Designing a minibinder against nucleoside 2-deoxyribosyltransferase

The surface this binder covers is a patch of helices and loops near the amino terminus of nucleoside 2-deoxyribosyltransferase from Pseudomonadota, where hydrophobic side chains mingle with several aspartates. All structures and outcomes here are computed rather than measured, so every effect on binding is a prediction.

Target sequence: MKAYLAGPDVFRTDSIDHGQYLKKLCEEVGLTGLYPLDNSIPDDLDKASMAQWICQQNMAMLEGADVVIANLSNFRGAEPDSGTVFEVGVAVALGKPVWAYFPQQGSMRQQIKTDDNGLCPEAMFVEDFGLPRNLMLACQWAGSSSTVEQAIRSAAELLQSNHTKPDYTPRMG

Starting binder, 66 residues: GLERMLAEGRRFNALKKAGKLTDEDREYVIREFRKYLKEQDPDLDLTDEEVRRGFKWFLVYHVGPD

Folding the sequences together gives this model.
Amino acid sequence: MKAYLAGPDVFRTDSIDHGQYLKKLCEEVGLTGLYPLDNSIPDDLDKASMAQWICQQNMAMLEGADVVIANLSNFRGAEPDSGTVFEVGVAVALGKPVWAYFPQQGSMRQQIKTDDNGLCPEAMFVEDFGLPRNLMLACQWAGSSSTVEQAIRSAAELLQSNHTKPDYTPRMG
Amino acid sequence: GLERMLAEGRRFNALKKAGKLTDEDREYVIREFRKYLKEQDPDLDLTDEEVRRGFKWFLVYHVGPD
Repeated sequence: MKAYLAGPDVFRTDSIDHGQYLKKLCEEVGLTGLYPLDNSIPDDLDKASMAQWICQQNMAMLEGADVVIANLSNFRGAEPDSGTVFEVGVAVALGKPVWAYFPQQGSMRQQIKTDDNGLCPEAMFVEDFGLPRNLMLACQWAGSSSTVEQAIRSAAELLQSNHTKPDYTPRMG
Repeated sequence: GLERMLAEGRRFNALKKAGKLTDEDREYVIREFRKYLKEQDPDLDLTDEEVRRGFKWFLVYHVGPD
């Protein structure tokens, strides 16, 4: 069973060591971790071709995965990494389970500073569905955890039960 | 650390762009990158291929592709 390790983790200064750690966690629960830095970069691509190649490789890894383990921690602001959110959307459309992880910080309304009218600093209303992330993510993932270690364990447990009964029906979990 | 390895990455890219990159330059930068990775985790045990692949990604994400 293969797990695609989605997230802004490639931007970490220790991204290679972190990737090895994540793959080791996957191995401990019987999963093969697929990490974006696993791919071998072709020589002599220009910047545009390099970006397109990276995109193609990440999509291929996602398509080949049995589960997506998604780092939906806030990245450069109050929202998760947009590339990771895109990959979650694709995984959902392909019928692949997504297990998200991010620090436990309460609902969106609790996380985002608002004025007395419920407006954020950009003068937009903050939603109040009691969800910890945007509803397009939180209503569609198979589950979420506060740490990557728990997320990897939960993803393995999910695949074990679905493996014996391959009728996956999304439930709020 | 990071500042030194960024400088090594920029030097590598400049030599490659000028067509002056030698096999010795490639071996040197891979040895230095392995040391850099070991600074982050002394127990890290990567093959030469894994180190070379990691250096290419380091150039892409931290130095800038050329």

Each step mutates the parent, meaning the best binder so far.

Binder L2, in helix 1, grazes target T13, while Y61, in helix 3, rests against target V10, F11 and L37. Is the interaction likely to be reinforced by L2F with Y61D? No, it is likely undermined, and the parent stays. F2 settles against T13, but D61 hardly reaches its three neighbors. Trading a ring for a charge beside hydrophobic residues is the plausible cause, though neither mutation is tested alone.

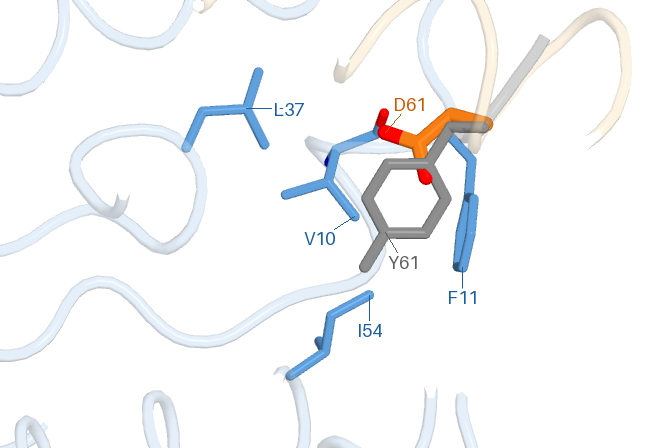
Y61D beside target V10, F11 and L37, with the old side chain gray, the new one orange and target residues blue. In every panel, a dashed line is a polar contact in that particular model; the discussion ignores those that don't recur across predictions.

Binder W57, in helix 3, hydrogen-bonds to the backbone of target L37 and N39 and lies against both, as well as I41, W53 and I54. Is the W57Y variant better, worse or the same as the parent for binding? About the same, by prediction, so it is not kept. Tyrosine loses target W53 and I54 but bonds to the backbone of P36 and N39. A smaller ring that still donates a hydrogen bond apparently suffices.

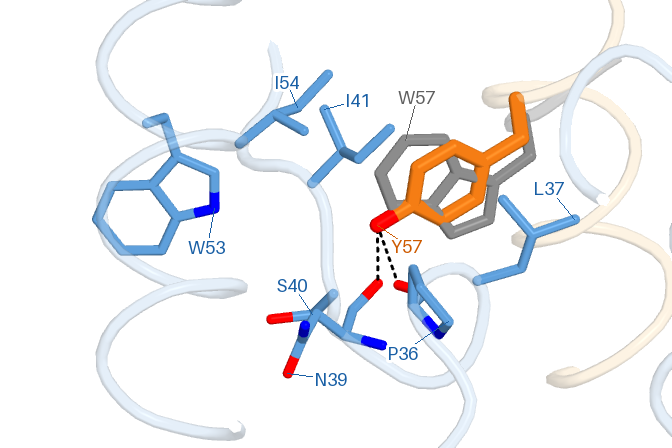
W57Y with target P36, L37, N39, I41, W53 and I54.

W57Q puts glutamine in place of that same tryptophan. Would dropping it from the panel mean missing a better binder? No, drop it; predicted binding declines sharply. The variant cannot be placed reliably on the target. Glutamine can donate hydrogen bonds too, so what it lacks is probably the broad aromatic face.

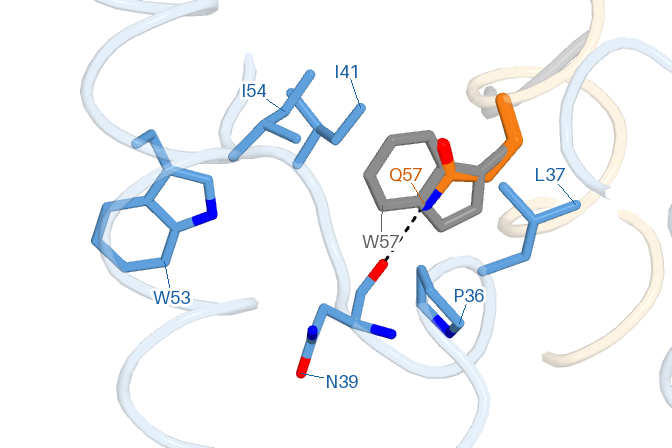
W57Q with target L37, N39, I41, W53 and I54.

Binder L46, in the loop between helices 2 and 3, leans on target Q20. Does L46K give better affinity than the parent has? No, predicted affinity is far poorer, and the mutation is discarded. With no dependable bound arrangement, there are no contacts to explain this. Leucine may help organize the loop in a way that charged lysine cannot.

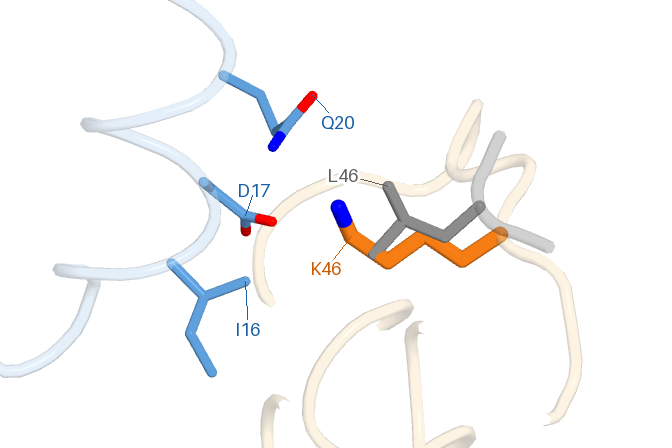
L46K near target I16, D17 and Q20.

Binder H62, in helix 3, hydrogen-bonds to the backbone of target R12. Does H62N cost us anything in binding? No, it gains binding in the model and becomes the parent. Asparagine gives up that bond and only brushes target F11 and R12, so the contacts do not explain the gain.

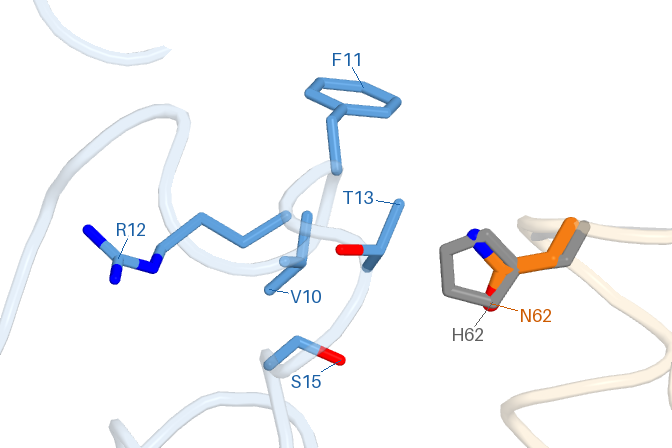
H62N near target F11, R12 and T13.

Binder P65, in the tail after helix 3, touches target K47. Does P65M strengthen binding? Yes, it is predicted to, and it is carried forward. Methionine lies across target D46, K47 and M50, and its backbone hydrogen-bonds to K47. The longer side chain probably covers more surface, while removing proline may free the backbone to adjust.

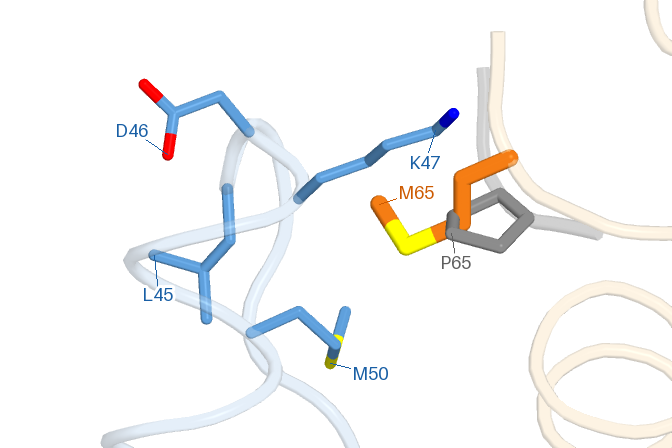
P65M beside target D46, K47 and M50.

Is the interaction likely to be reinforced by M65F, which replaces the methionine now spanning those three target residues? No, it is likely left as is, and methionine stays. Phenylalanine keeps target K47 and M50 but loses D46 and the hydrogen bond; elsewhere, binder K16 gains a salt bridge to target D44. Either sizable hydrophobic residue seems to serve.

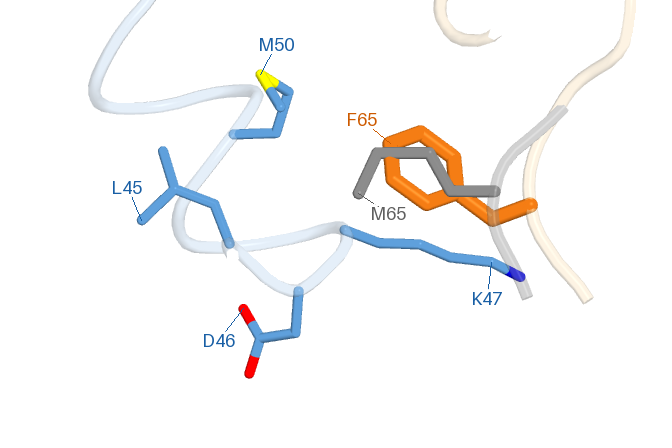
M65F beside target D46, K47 and M50.

Binder W57 still bonds to the backbone of target L37 and N39, and binder Y61 covers target V10, F11 and L37. Is the W57F, Y61W variant better, worse or the same as the parent? Far worse in predicted binding, so it is set aside. F57 retains target L37 and I41 but makes neither hydrogen bond, and W61 exchanges target L37 for I54. The missing donor, the bulkier ring at 61, or both could be responsible.

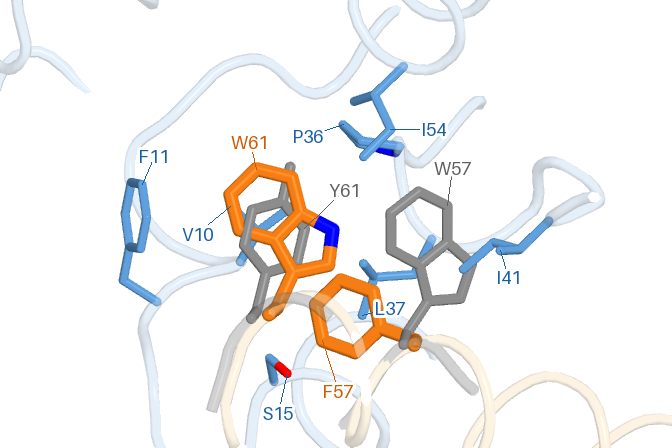
W57F and Y61W with target V10, F11, L37, I41 and I54.

In helix 2, binder Y36 and Q40 both hydrogen-bond to the backbone of target T13, and Q40 also touches target D14. Would dropping Y36R with Q40N mean missing a better binder? No, the pair is expected to bind about the same, and the parent stands. R36 preserves the bond to T13, while N40 bonds to target D17 instead. One polar contact may simply offset another.

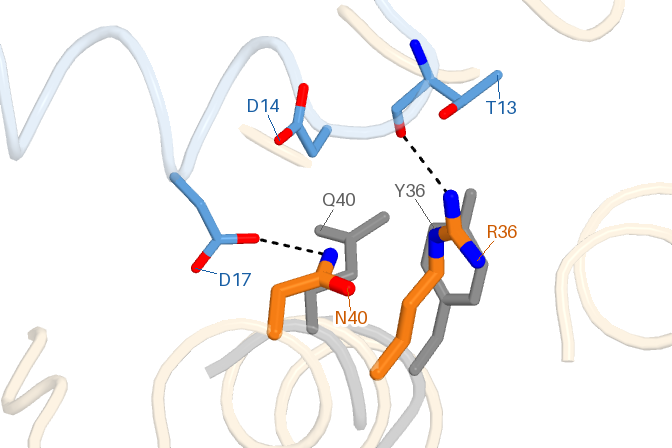
Y36R and Q40N with target T13, D14 and D17.

The binder's own L37, in helix 2, sits against target I16. Does L37F give better affinity than the parent has? No, computed affinity is much poorer, and leucine stays. Phenylalanine touches target I16 and D17, but binder Q40 loses its bond to T13 and binder D41 loses contact with D17. The ring probably crowds its neighbors out of position.

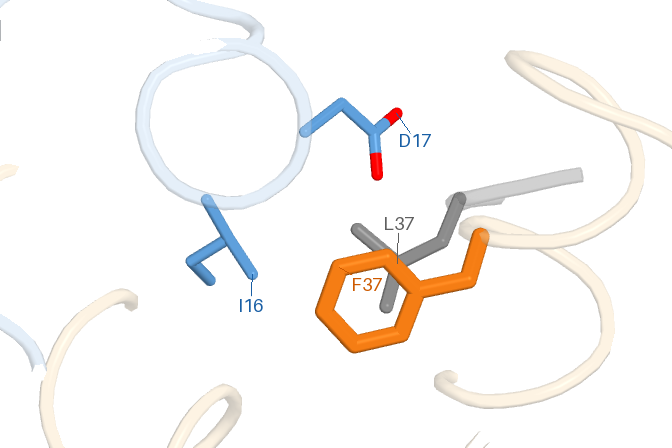
L37F beside target I16 and D17.

Binder L2 skims target T13, and F33, in helix 2, presses on target I16. Does L2V with F33V cost us anything? Yes, some predicted binding is lost, and neither is kept. V2 rests on T13, but V33 has no lasting contact with the target. Valine may be too short to reach I16, although the pairing leaves the blame uncertain.

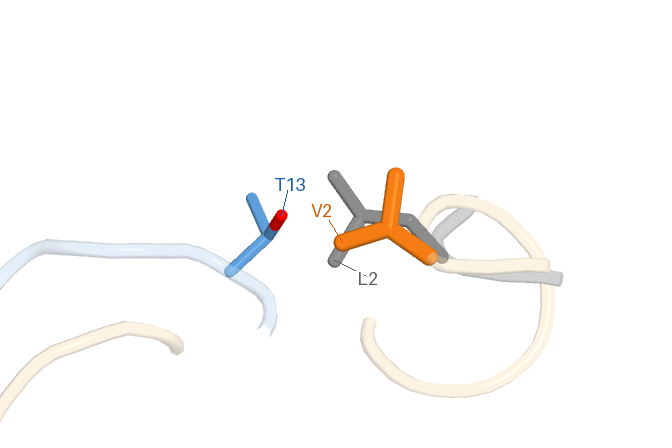
L2V beside target T13.

Binder D41, in the loop after helix 2, touches the similarly charged target D17, while binder W57 holds its backbone bonds and contacts target L37, I41, W53 and I54. Does D41N with W57Y strengthen binding? Yes, modelled binding strengthens, and both enter the parent. N41 hydrogen-bonds to D17. Y57 keeps target L37, I41 and the bond to N39, and binder R53 gains a bond to the backbone of target L37. Since W57Y alone is neutral in an earlier parent, relief of charge repulsion at 41 is the likelier source of the gain.

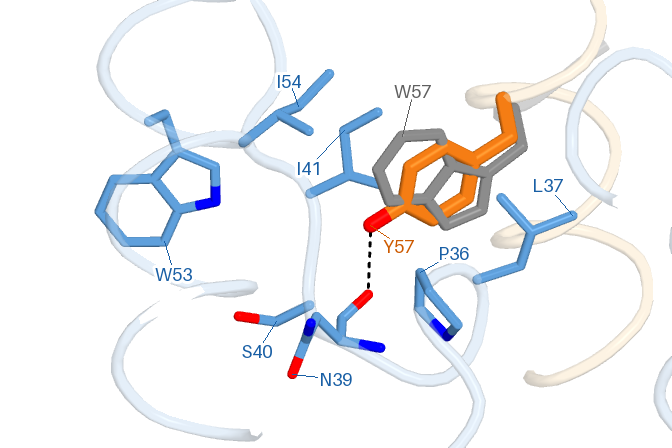
W57Y with target L37, N39, I41, W53 and I54.

Binder K16, in helix 1, forms a salt bridge with target D44. Is the interaction likely to be reinforced by K16D? No, it is likely undermined severely, so lysine remains. Aspartate finds no stable partner, and the bridge from binder K56 to target D43 also disappears. This acidic target loop presumably repels an added negative charge.

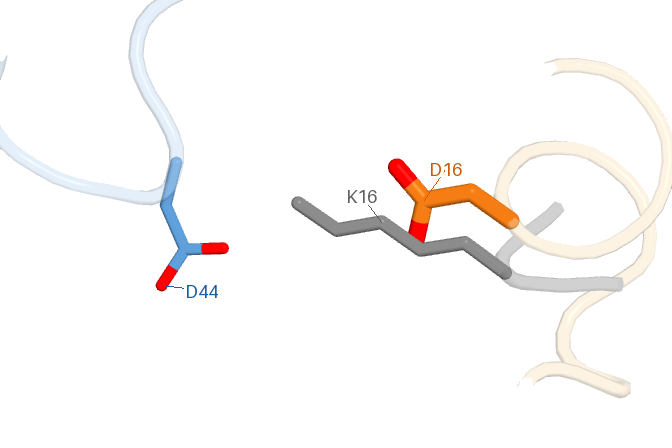
K16D near target D44.

Binder L37 contacts target I16, while R53, in helix 3, forms a salt bridge with target D38 and bonds to the backbone of target L37. Is the L37M, R53Q variant better, worse or the same as the parent? Worse in predicted binding, and it is not adopted. M37 still meets I16, but Q53 shifts to target S40 and the backbone of I41, and binder L46 leaves target Q20. The lost salt bridge is a reasonable suspect, though methionine may contribute.

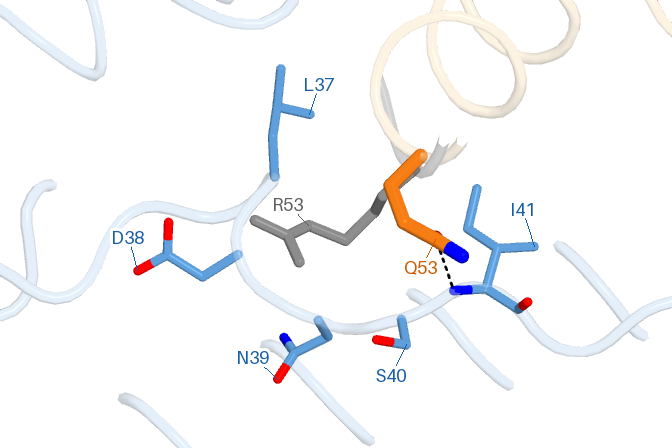
R53Q with target L37, D38, S40 and I41.

Binder F33 rests on target I16, and binder Y61 on target V10, F11 and L37. Would leaving out F33Y with Y61Q mean missing a better binder? No, leave it out; computed binding falls steeply. Y33 scarcely meets I16, and Q61 bonds to the backbone of V10 but nestles only against F11. Reduced hydrophobic contact at either site or both probably outweighs the new bond.

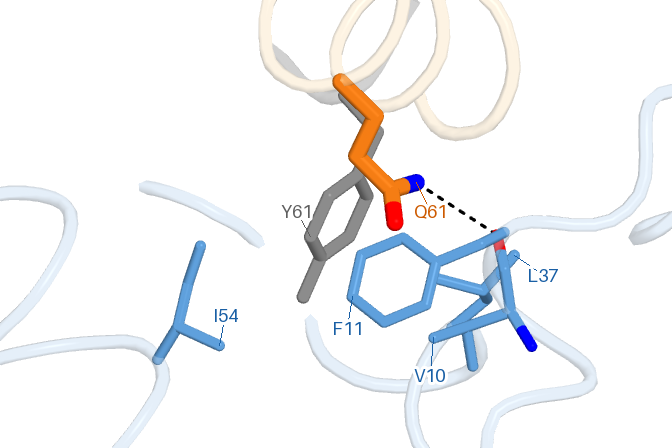
Y61Q beside target V10, F11 and L37.

Does L37K, replacing the binder leucine that lies on target I16, give better affinity than the parent has? No, expected affinity is far poorer, and the parent is retained. Lysine still touches I16 and bonds to the backbone of target T13, but binder Y36 loses its own bond there, and binder L44 and L46 both leave target Q20. As with phenylalanine, a side chain that reaches farther seems to disturb the surrounding fit.

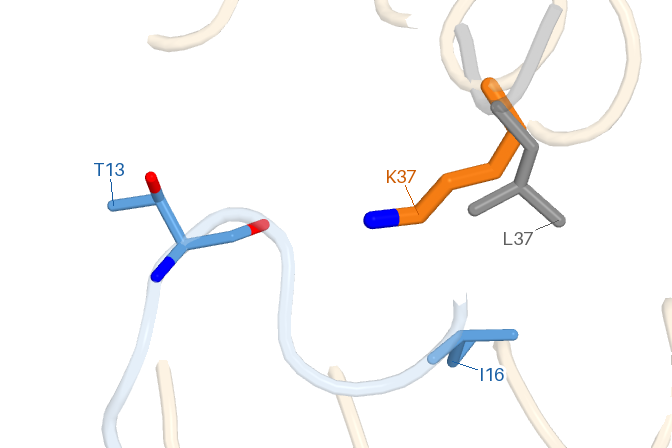
L37K beside target T13 and I16.

Binder L44, in the loop after helix 2, lies against target D17 and Q20. Does L44F cost us anything? Yes, predicted binding drops, and leucine is kept. Phenylalanine holds both contacts and adds target I16, so the contacts alone do not account for the loss.

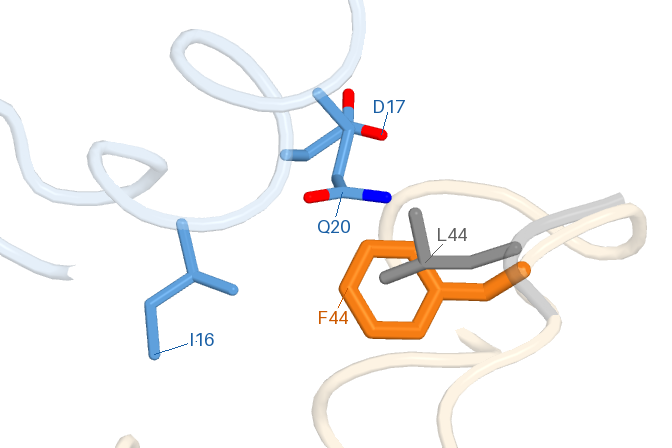
L44F with target I16, D17 and Q20.

The best design overall carries D41N, W57Y, H62N and P65M. It is predicted to bind far better than the start, and its interface is modelled with confidence.

Final sequence: GLERMLAEGRRFNALKKAGKLTDEDREYVIREFRKYLKEQNPDLDLTDEEVRRGFKYFLVYNVGMD

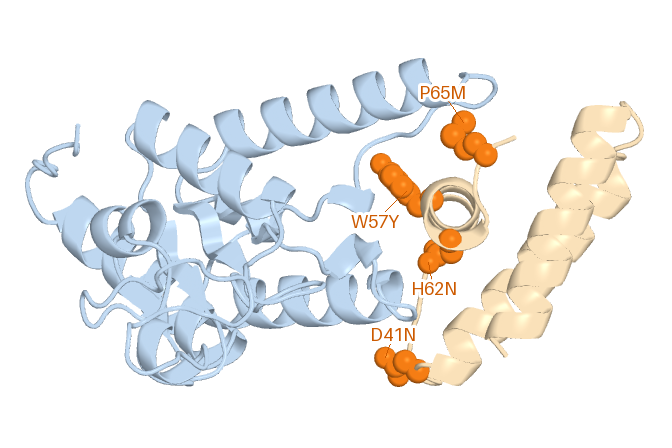
The final complex, with the target pale blue, the binder pale orange and side chains that differ from the start as orange spheres.

The predictions favor a binder that covers the target's hydrophobic patches with closely fitted side chains. Binder position 57 suits an aromatic hydrogen-bond donor, tryptophan or tyrosine, against target L37, N39 and I41. Tyrosine at 61, over target V10, F11 and L37, and phenylalanine at 33, on target I16, appear worth keeping, though both are changed only in pairs. Leucine is favored at binder positions 37, 44 and 46, along the target helix bearing I16 and Q20, and methionine or phenylalanine at 65, against target K47 and M50.

Around these, the predictions favor positive binder residues facing the target's acids: K16 toward D44 and, less directly supported, R53 toward D38 and K56 toward D43. Asparagine is favored at binder position 41, beside target D17, and at 62 for reasons that remain unclear. The changes to avoid are negative charges facing the target's aspartates, lysine or extra bulk in place of the fitted leucines, and trading an aromatic contact for a smaller polar side chain.